Substitutions in an antibody Fv against ComFB

The starting design is an antibody Fv modelled against the competence protein ComFB from Spirochaetota. All structures and binding effects here are computed, not measured, and may be mistaken.

Target: MSIKDSYDFQNLVNETERLVLEHLEKELQKDYAKDFCKCQECVLDMAAYALNSLKPVYRVSLLGKLYAHNLDDTEYGEEVSSAVRKAVLKIAENPSHD

Starting design: VH: EVKLVESGGGLVQPGGSLKLSCATSGFTFSKSTMYWVRQNSEKRLEWVAFIFGKTGIAFYADIVKGRFTISRDNAKNTLYLQMSRLKSEDTAMYYCTRAGDTILPTGILVFFFEDWGQGTLVTVSA VL: DIQMTQTTSSLSASLGDRVTISCRASQDIVKNVNWYQQKPDGTVKLLIFYASNLASGVPSRFSGSGSGTDYSLTISNLEQEDIATYFCQQDYDVSQTFGGGTKLEIL

Predicted structure:
Amino acid sequence: MSIKDSYDFQNLVNETERLVLEHLEKELQKDYAKDFCKCQECVLDMAAYALNSLKPVYRVSLLGKLYAHNLDDTEYGEEVSSAVRKAVLKIAENPSHD
Amino acid sequence: EVKLVESGGGLVQPGGSLKLSCATSGFTFSKSTMYWVRQNSEKRLEWVAFIFGKTGIAFYADIVKGRFTISRDNAKNTLYLQMSRLKSEDTAMYYCTRAGDTILPTGILVFFFEDWGQGTLVTVSA
Amino acid sequence: DIQMTQTTSSLSASLGDRVTISCRASQDIVKNVNWYQQKPDGTVKLLIFYASNLASGVPSRFSGSGSGTDYSLTISNLEQEDIATYFCQQDYDVSQTFGGGTKLEIL
């Protein structure tokens, strides 16, 4: 008997996580990041670092799903890109291989 | 100051075509989601179509799908609605609207029709 | 499509009154409802978004409330300029629908 059995969470979706992962994938393919460590732990740390620096965006509607996919056209998309770049640089200085 | 000015309405016979325009100023058009919303003679409001800014991806109400095409020219800050195979039930005042969205303090993304034009009248009559 | 019902199509009230306009959705819309004012000259303006958030520049005598399927717009201390038709609109679904409107007249 979880809270998910008692309430409908179908449309409570954190869209920031999706955006961060999409941006991180593209950022790690850039020339400056070519030789950075991309192990499981470092990539997870990069994602977590970026996520912790962003105000998350949630949708609670079906229309919100469409708008959330358009967030890259907004100032928020620029914030995500900046947070991901900083995370890549930060973790590259302090790799997670311990 | 946001301005939305519709034009291109008029009288057309059933089966005919018409192209509406909406000239815009006072906001960054290329980043704005834009809608056409219509109001019939019984004063009922219906969304018709919307189009996202940069991607240009468009969505249509079922009743106009396949007959209407929404488009935008970001260089001219102008929204369009190409209407084809017009029917009497398409008779309405057509409003250009700018959709607003914001993120609430709780992090929830919300939307609304923030700015409305004055409308342009389309009459489909034999 | 989600049906939005405003059962009261016309309302008469006096200056200074408090009125409540109701809107019911055919399913739970999780507060995804907006309210619009259409003046007699046809101009339309946003009043309330996401059930209860006041739009910029809208007087505080307007307020919105509700949850689930039942929503309302309240206008306190009615003024002459409040003569208009009021529409609710859901944006829970991609197919966004409006209520039929409630016309407010001042005696």
């Amino acid at each position: 008997m979880s809270i998910k059995d008692s309430y409908d969470f179908q449309n409570l979706v954190n869209e920031t996580e999706r955006l961060v992962l999409e941006h991180l994938e593209k950022e790690l393919q850039k020339d400056y990041a070519k030789d950075f460590c991309k192990c499981q732990e470092c990539v997870l740390d990069m994602a977590a670092y970026a996520l912790n620096s962003l105000k998350p965006v949630y949708r609670v509607s079906l229309l919100g799903k469409l708008y959330a996919h358009n967030l890259d056209d907004t100032e928020y998309g620029e914030e995500v890109s900046s947070a991901v770049r900083k995370a890549v640089l930060k973790i590259a200085e302090n790799p997670s291989h311990d | 100051e946001v301005k939305l000015v519709e034009s291109g309405g008029g009288l057309v016979q059933p089966g005919g075509s018409l192209k509406l325009s909406c000239a815009t100023s006072g906001f960054t058009f290329s980043k704005s989601t834009m809608y056409w919303v219509r109001q019939n003679s019984e004063k009922r409001l219906e969304w018709v179509a919307f189009i996202f800014g940069k991607t240009g991806i468009a969505f249509y109400a079922d009743i106009v799908k396949g007959r209407f095409t929404i488009s935008r020219d970001n260089a001219k800050n102008t929204l369009y609605l190409q209407m084809s195979r017009l029917k009497s039930e398409d008779t309405a005042m057509y409003y250009c609207t700018r959709a607003g969205d914001t993120i609430l303090p709780t992090g929830i993304l919300v939307f609304f029709f923030e700015d409305w034009g004055q409308g342009t009248l389309v009459t489909v009559s034999a | 499509d989600i049906q939005m019902t405003q059962t009261t199509s016309s309302l008469s009230a006096s200056l200074g009154d408090r009125v409540t306009i109701s809107c019911r959705a055919s399913q739970d819309i999780v507060k995804n409802v907006n309210w619009y004012q259409q003046k007699p000259d046809g101009t339309v303006k946003l009043l309330i978004f996401y059930a209860s958030n006041l739009a910029s520049g809208v007087p505080s005598r307007f307020s919105g409330s509700g949850s689930g399927t039942d929503y309302s717009l309240t206008i306190s201390n009615l003024e002459q300029e409040d003569i208009a038709t009021y529409f609710c609109q859901q944006d829970y679904d991609v197919s966004q629908t409006f209520g039929g409107g409630t016309k407010l007249e001042i005696l």

Numbering is sequential along each chain. Heavy-chain CDR-H3 lies along target K55 to V60 and joins CDR-H1 and CDR-H2 around target Y67, while light-chain CDR-L3 meets target S61 to L63. Each mutant is compared with the parent, the best design so far.

Heavy-chain F113L/light-chain Y92F changes a residue with no steady target contact and a tyrosine that hydrogen-bonds to target N11 and lies against S61 and L62. Predicted binding is stronger, and this mutant becomes the parent. Light-chain F92 keeps the backbone hydrogen bonds to target L62 and L63 and rests against N11, suggesting that the hydroxyl is dispensable. Heavy-chain L113 makes no steady contact but could contribute indirectly.

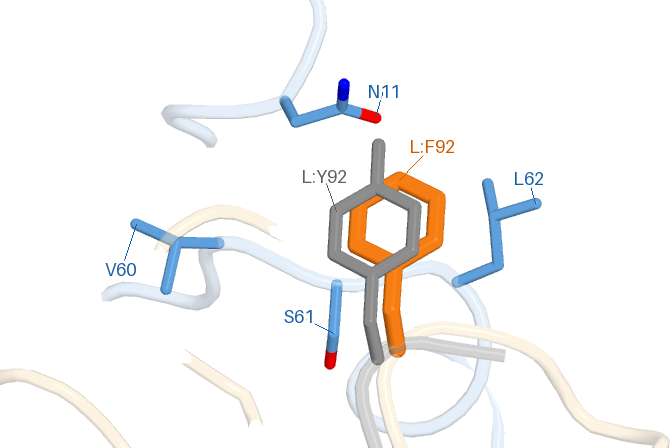
Light-chain Y92F beside target N11, V60, S61 and L62, with the old side chain gray, the new one orange and the target blue. Dashes in these pictures mark polar contacts in a single prediction; only those that persist from model to model count as bonds in the text.

Heavy-chain Y35F/G107Y alters the hydrogen-bond partner of target Y67 and a glycine that pairs with the target Y58 backbone. The pair is predicted to weaken binding. Y107 keeps the pairing and adds contact with target K55, P56 and Y58, but F35 only grazes Y67. The lost hydrogen bond may outweigh the added surface.

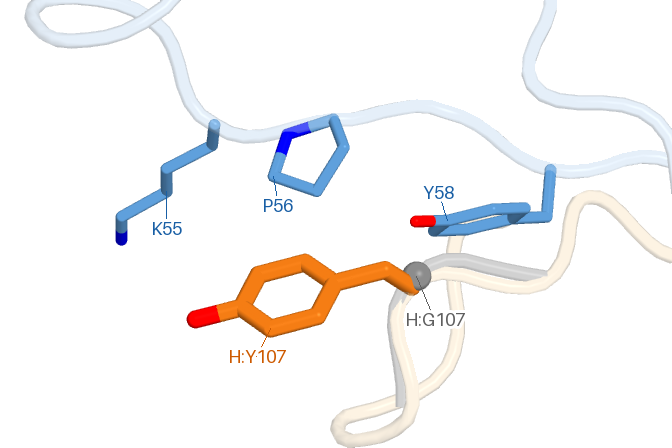
Heavy-chain G107Y with target K55, P56 and Y58.

Heavy-chain I108K/light-chain F92Y replaces the isoleucine against target V60 and restores the hydroxyl near N11. Predicted binding is much weaker. The N11 hydrogen bond does not return, and heavy-chain D101 and L109 lose contact with target Y67. K108 still reaches V60, though a charge probably suits that nonpolar neighbor poorly.

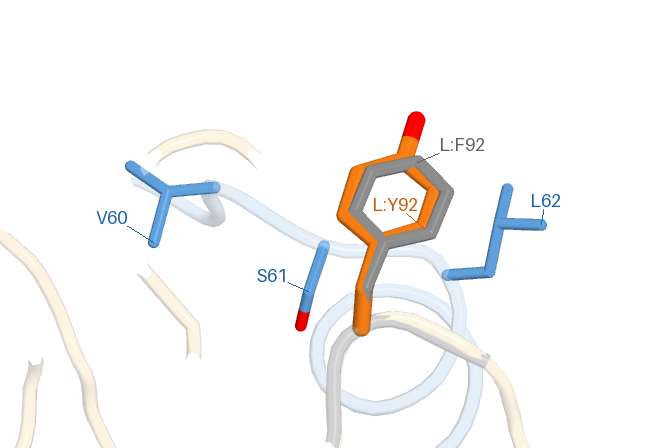
Light-chain F92Y with target V60, S61 and L62, the parent overlaid on the mutant's pose.

Heavy-chain F52L/K54N changes the ring spanning target L66, Y67 and N70 and the lysine against D73. The combination is predicted to be tolerated, with no clear gain, so the parent stays. L52 only brushes target L66 and N70, while N54 hydrogen-bonds to D73. The new bond may offset the lost packing.

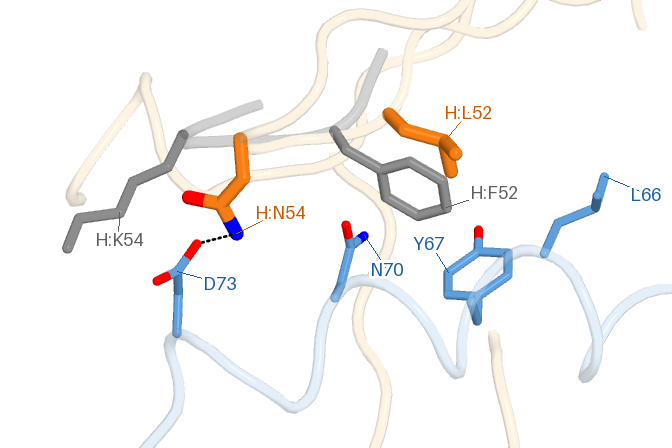
Heavy-chain F52L/K54N with target L66, Y67, N70 and D73.

Heavy-chain I108Y/light-chain V94N replaces the residues against target V60 and L66, respectively. This is computed to be unfavorable. Y108 touches both target Y58 and V60, but N94 makes little contact, and heavy-chain D101 and L109 again leave target Y67. A polar amide may cover L66 poorly, or the larger ring may displace CDR-H3.

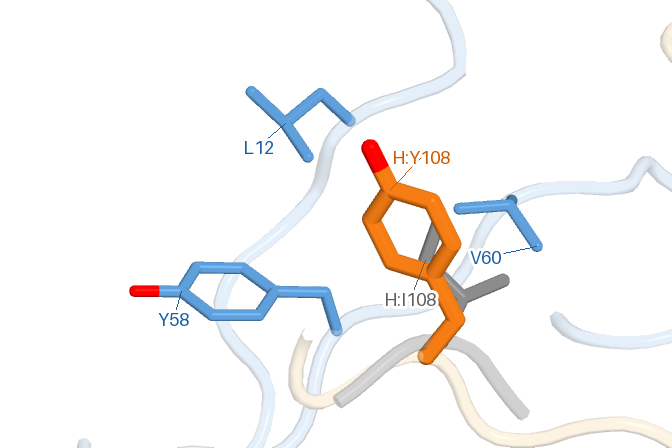
Heavy-chain I108Y with target L12, Y58 and V60.

Heavy-chain F52L/light-chain D93P shrinks the ring over target L66, Y67 and N70 and replaces an aspartate that skims L62 and L63. The result is predicted to be severely damaging. No reliable binding pose emerges. Since F52L is tolerated alongside K54N, proline is a plausible culprit, perhaps distorting the neighboring backbone that bonds to the target.

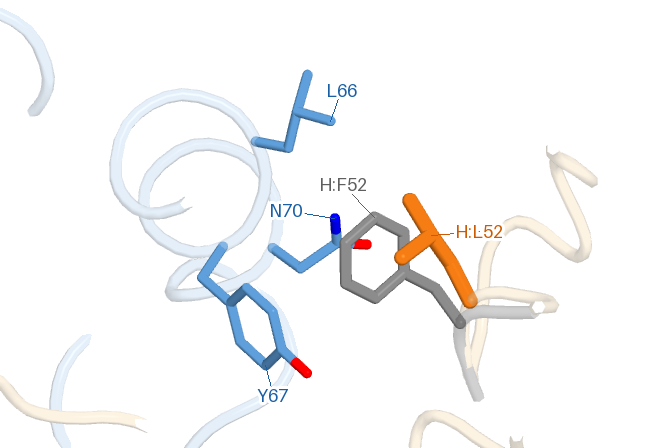
Heavy-chain F52L with target L66, Y67 and N70, overlaid on the parent's pose.

Heavy-chain G107S/I108E changes the adjacent residues that meet the target Y58 backbone and V60. Predicted binding is far weaker. The complex is too uncertain to assign contacts. A carboxylate beside V60 could be costly, as could losing glycine's conformational freedom.

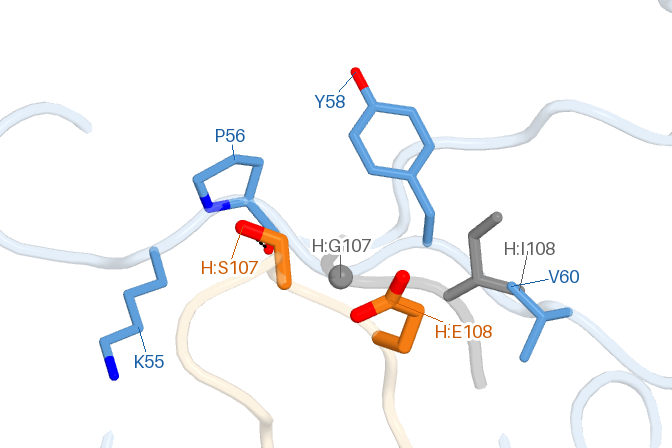
Heavy-chain G107S/I108E with target K55, P56, Y58 and V60.

Heavy-chain T33S/light-chain Q96F alters residues touching target Y67 and L63, respectively. Together they are computed to be highly unfavorable. Without a dependable pose, the cause is open: serine offers Y67 less surface, and phenylalanine may crowd L63.

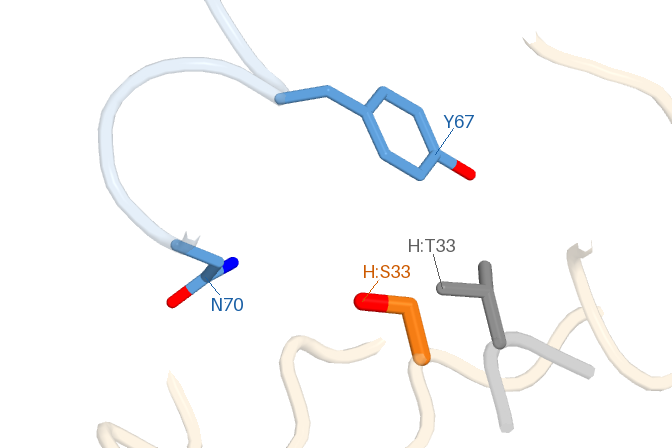
Heavy-chain T33S with target Y67 and N70.

Heavy-chain K54S/D101T replaces the charged residues against target D73 and Y67. The pair is predicted to strengthen binding and is carried forward. S54 hydrogen-bonds to D73 through both side chain and backbone, and T101 stays against Y67. A short donor seems to fit D73, and neutral threonine may suit the aromatic ring better than aspartate, but their shares cannot be separated.

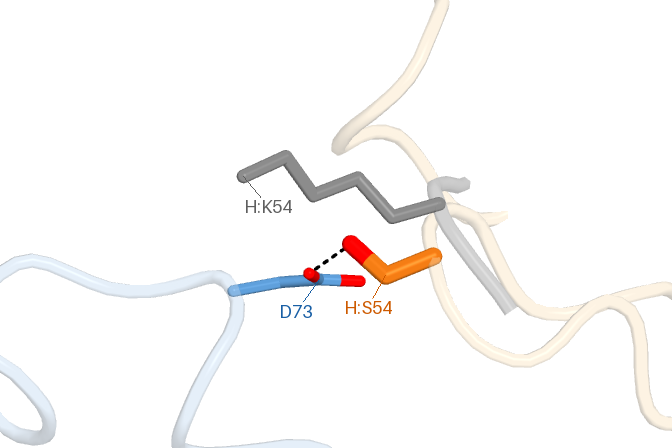
Heavy-chain K54S with target D73.

Heavy-chain F52N/light-chain F92Q swaps amides for the rings over target L66, Y67 and N70 and over N11, S61 and L62. Predicted binding is much weaker. N52 hydrogen-bonds to the target L66 backbone but gives up the packing. Q92 keeps its backbone bonds and S61 contact, losing its packing against N11 and L62. The added bond apparently cannot repay the lost surface.

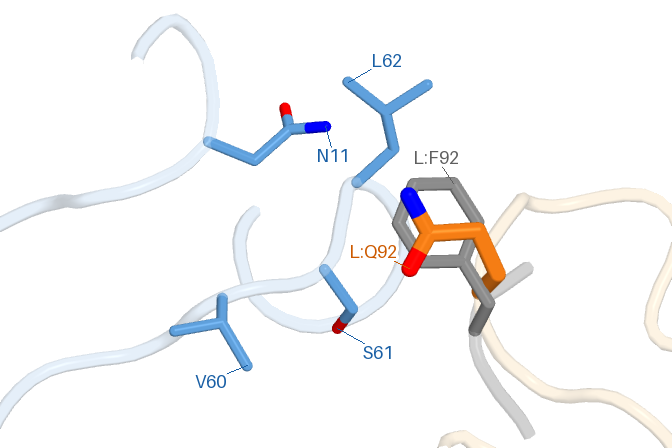
Light-chain F92Q with target N11, V60, S61 and L62.

Heavy-chain F52L/F111R changes the ring over target L66, Y67 and N70 and another that fits against L63, G64 and Y67. This is predicted to be very damaging. L52 scarcely reaches L66, and R111 retains only Y67. Arginine likely brings an uncompensated charge into a hydrophobic site, adding to any cost of F52L.

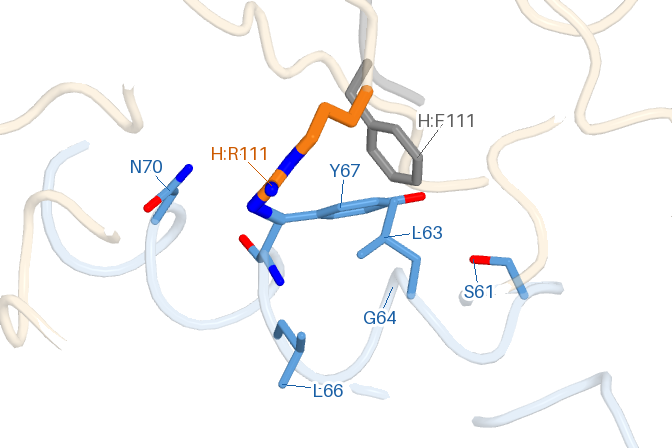
Heavy-chain F111R with target S61, L63, G64, L66, Y67 and N70.

Heavy-chain G53S/light-chain I29V changes a glycine in light contact with target N70 and D73 and an isoleucine with no steady target contact. The mutant is predicted to weaken binding. S53 grazes D73, V29 stays clear of the target, and heavy-chain T55 gains a hydrogen bond to target N70. These contacts do not explain the decline.

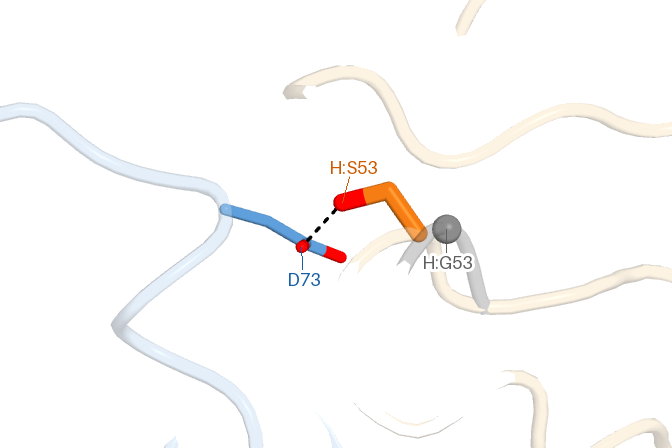
Heavy-chain G53S with target D73.

Heavy-chain F50L/light-chain F92W replaces the rings against target L63 and against N11, S61 and L62. The combination is predicted to be advantageous and becomes the parent. L50 hardly contacts L63. W92 keeps the backbone bonds and the S61 and L62 packing, and hydrogen-bonds to the target V60 backbone in place of light-chain N32. Heavy-chain T55 and A99 gain contacts with target N70 and Y67, respectively. Tryptophan's pairing of a broad ring with a donor may help, though F50L could also contribute.

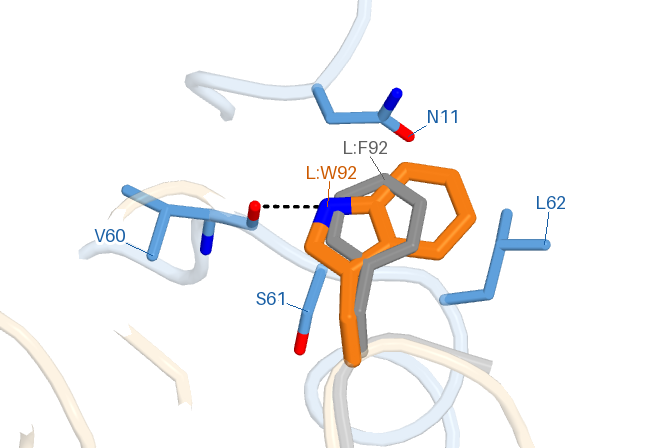
Light-chain F92W with target N11, V60, S61 and L62.

Heavy-chain T33V/F52Y alters the threonine against target Y67 and the ring spanning L66, Y67 and N70. Predicted binding is far weaker. V33 touches Y67 and N70, while Y52 hydrogen-bonds to the L66 backbone but keeps only its N70 packing. The heavy-chain T55 bond to N70 and the light-chain W92 bond to V60 disappear. Accommodating the hydroxyl may shift the interface.

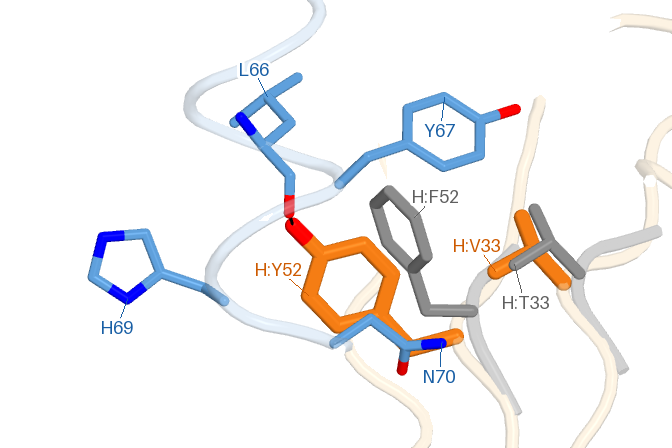
Heavy-chain T33V/F52Y with target L66, Y67, H69 and N70.

Heavy-chain F52Q/light-chain D91A changes that same ring and an aspartate that brushes target S61 and L63. This is computed to be strongly unfavorable. A91 remains peripheral. Q52 touches target L66 and bonds to its backbone but loses Y67 and N70, and hydrogen bonds elsewhere to D73, N70 and V60 are lost. Again a polar group seems a poor exchange for packing, although D91A may share the cost.

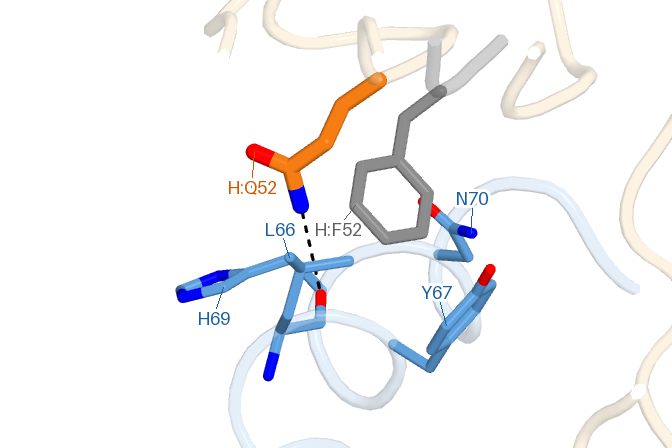
Heavy-chain F52Q with target L66, Y67, H69 and N70.

The best design carries heavy-chain F50L/K54S/D101T/F113L and light-chain Y92W. Its predicted binding is much stronger than the starting design's, and its interface is modelled with confidence.

Final design: VH: EVKLVESGGGLVQPGGSLKLSCATSGFTFSKSTMYWVRQNSEKRLEWVALIFGSTGIAFYADIVKGRFTISRDNAKNTLYLQMSRLKSEDTAMYYCTRAGTTILPTGILVFFLEDWGQGTLVTVSA VL: DIQMTQTTSSLSASLGDRVTISCRASQDIVKNVNWYQQKPDGTVKLLIFYASNLASGVPSRFSGSGSGTDYSLTISNLEQEDIATYFCQQDWDVSQTFGGGTKLEIL

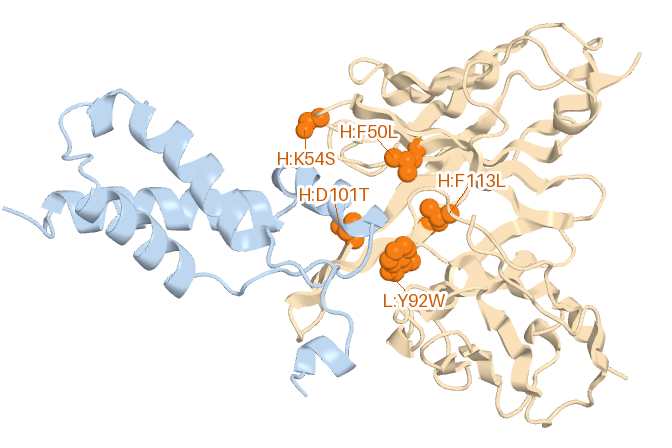
The final complex, with the target pale blue, the binder pale orange and side chains that differ from the start as orange spheres.

For this target, the predictions favor nonpolar cover over L63, L66 and Y67, supplied by heavy-chain F52, L109 and F111 and light-chain V94, with heavy-chain I108 against target V60. They favor hydrogen-bond partners at heavy-chain Y35 for target Y67 and S54 for target D73, neutral threonine at heavy-chain 101, and tryptophan at light-chain 92. Backbone pairing runs from heavy-chain G107 and L109 to target Y58, and from light-chain W92 to target L62 and L63. With the caution that every substitution is tested in a pair, the predictions argue against charges at heavy-chain 108 or 111, polar groups at heavy-chain 52, proline at light-chain 93, and trading the light-chain 92 ring for an amide.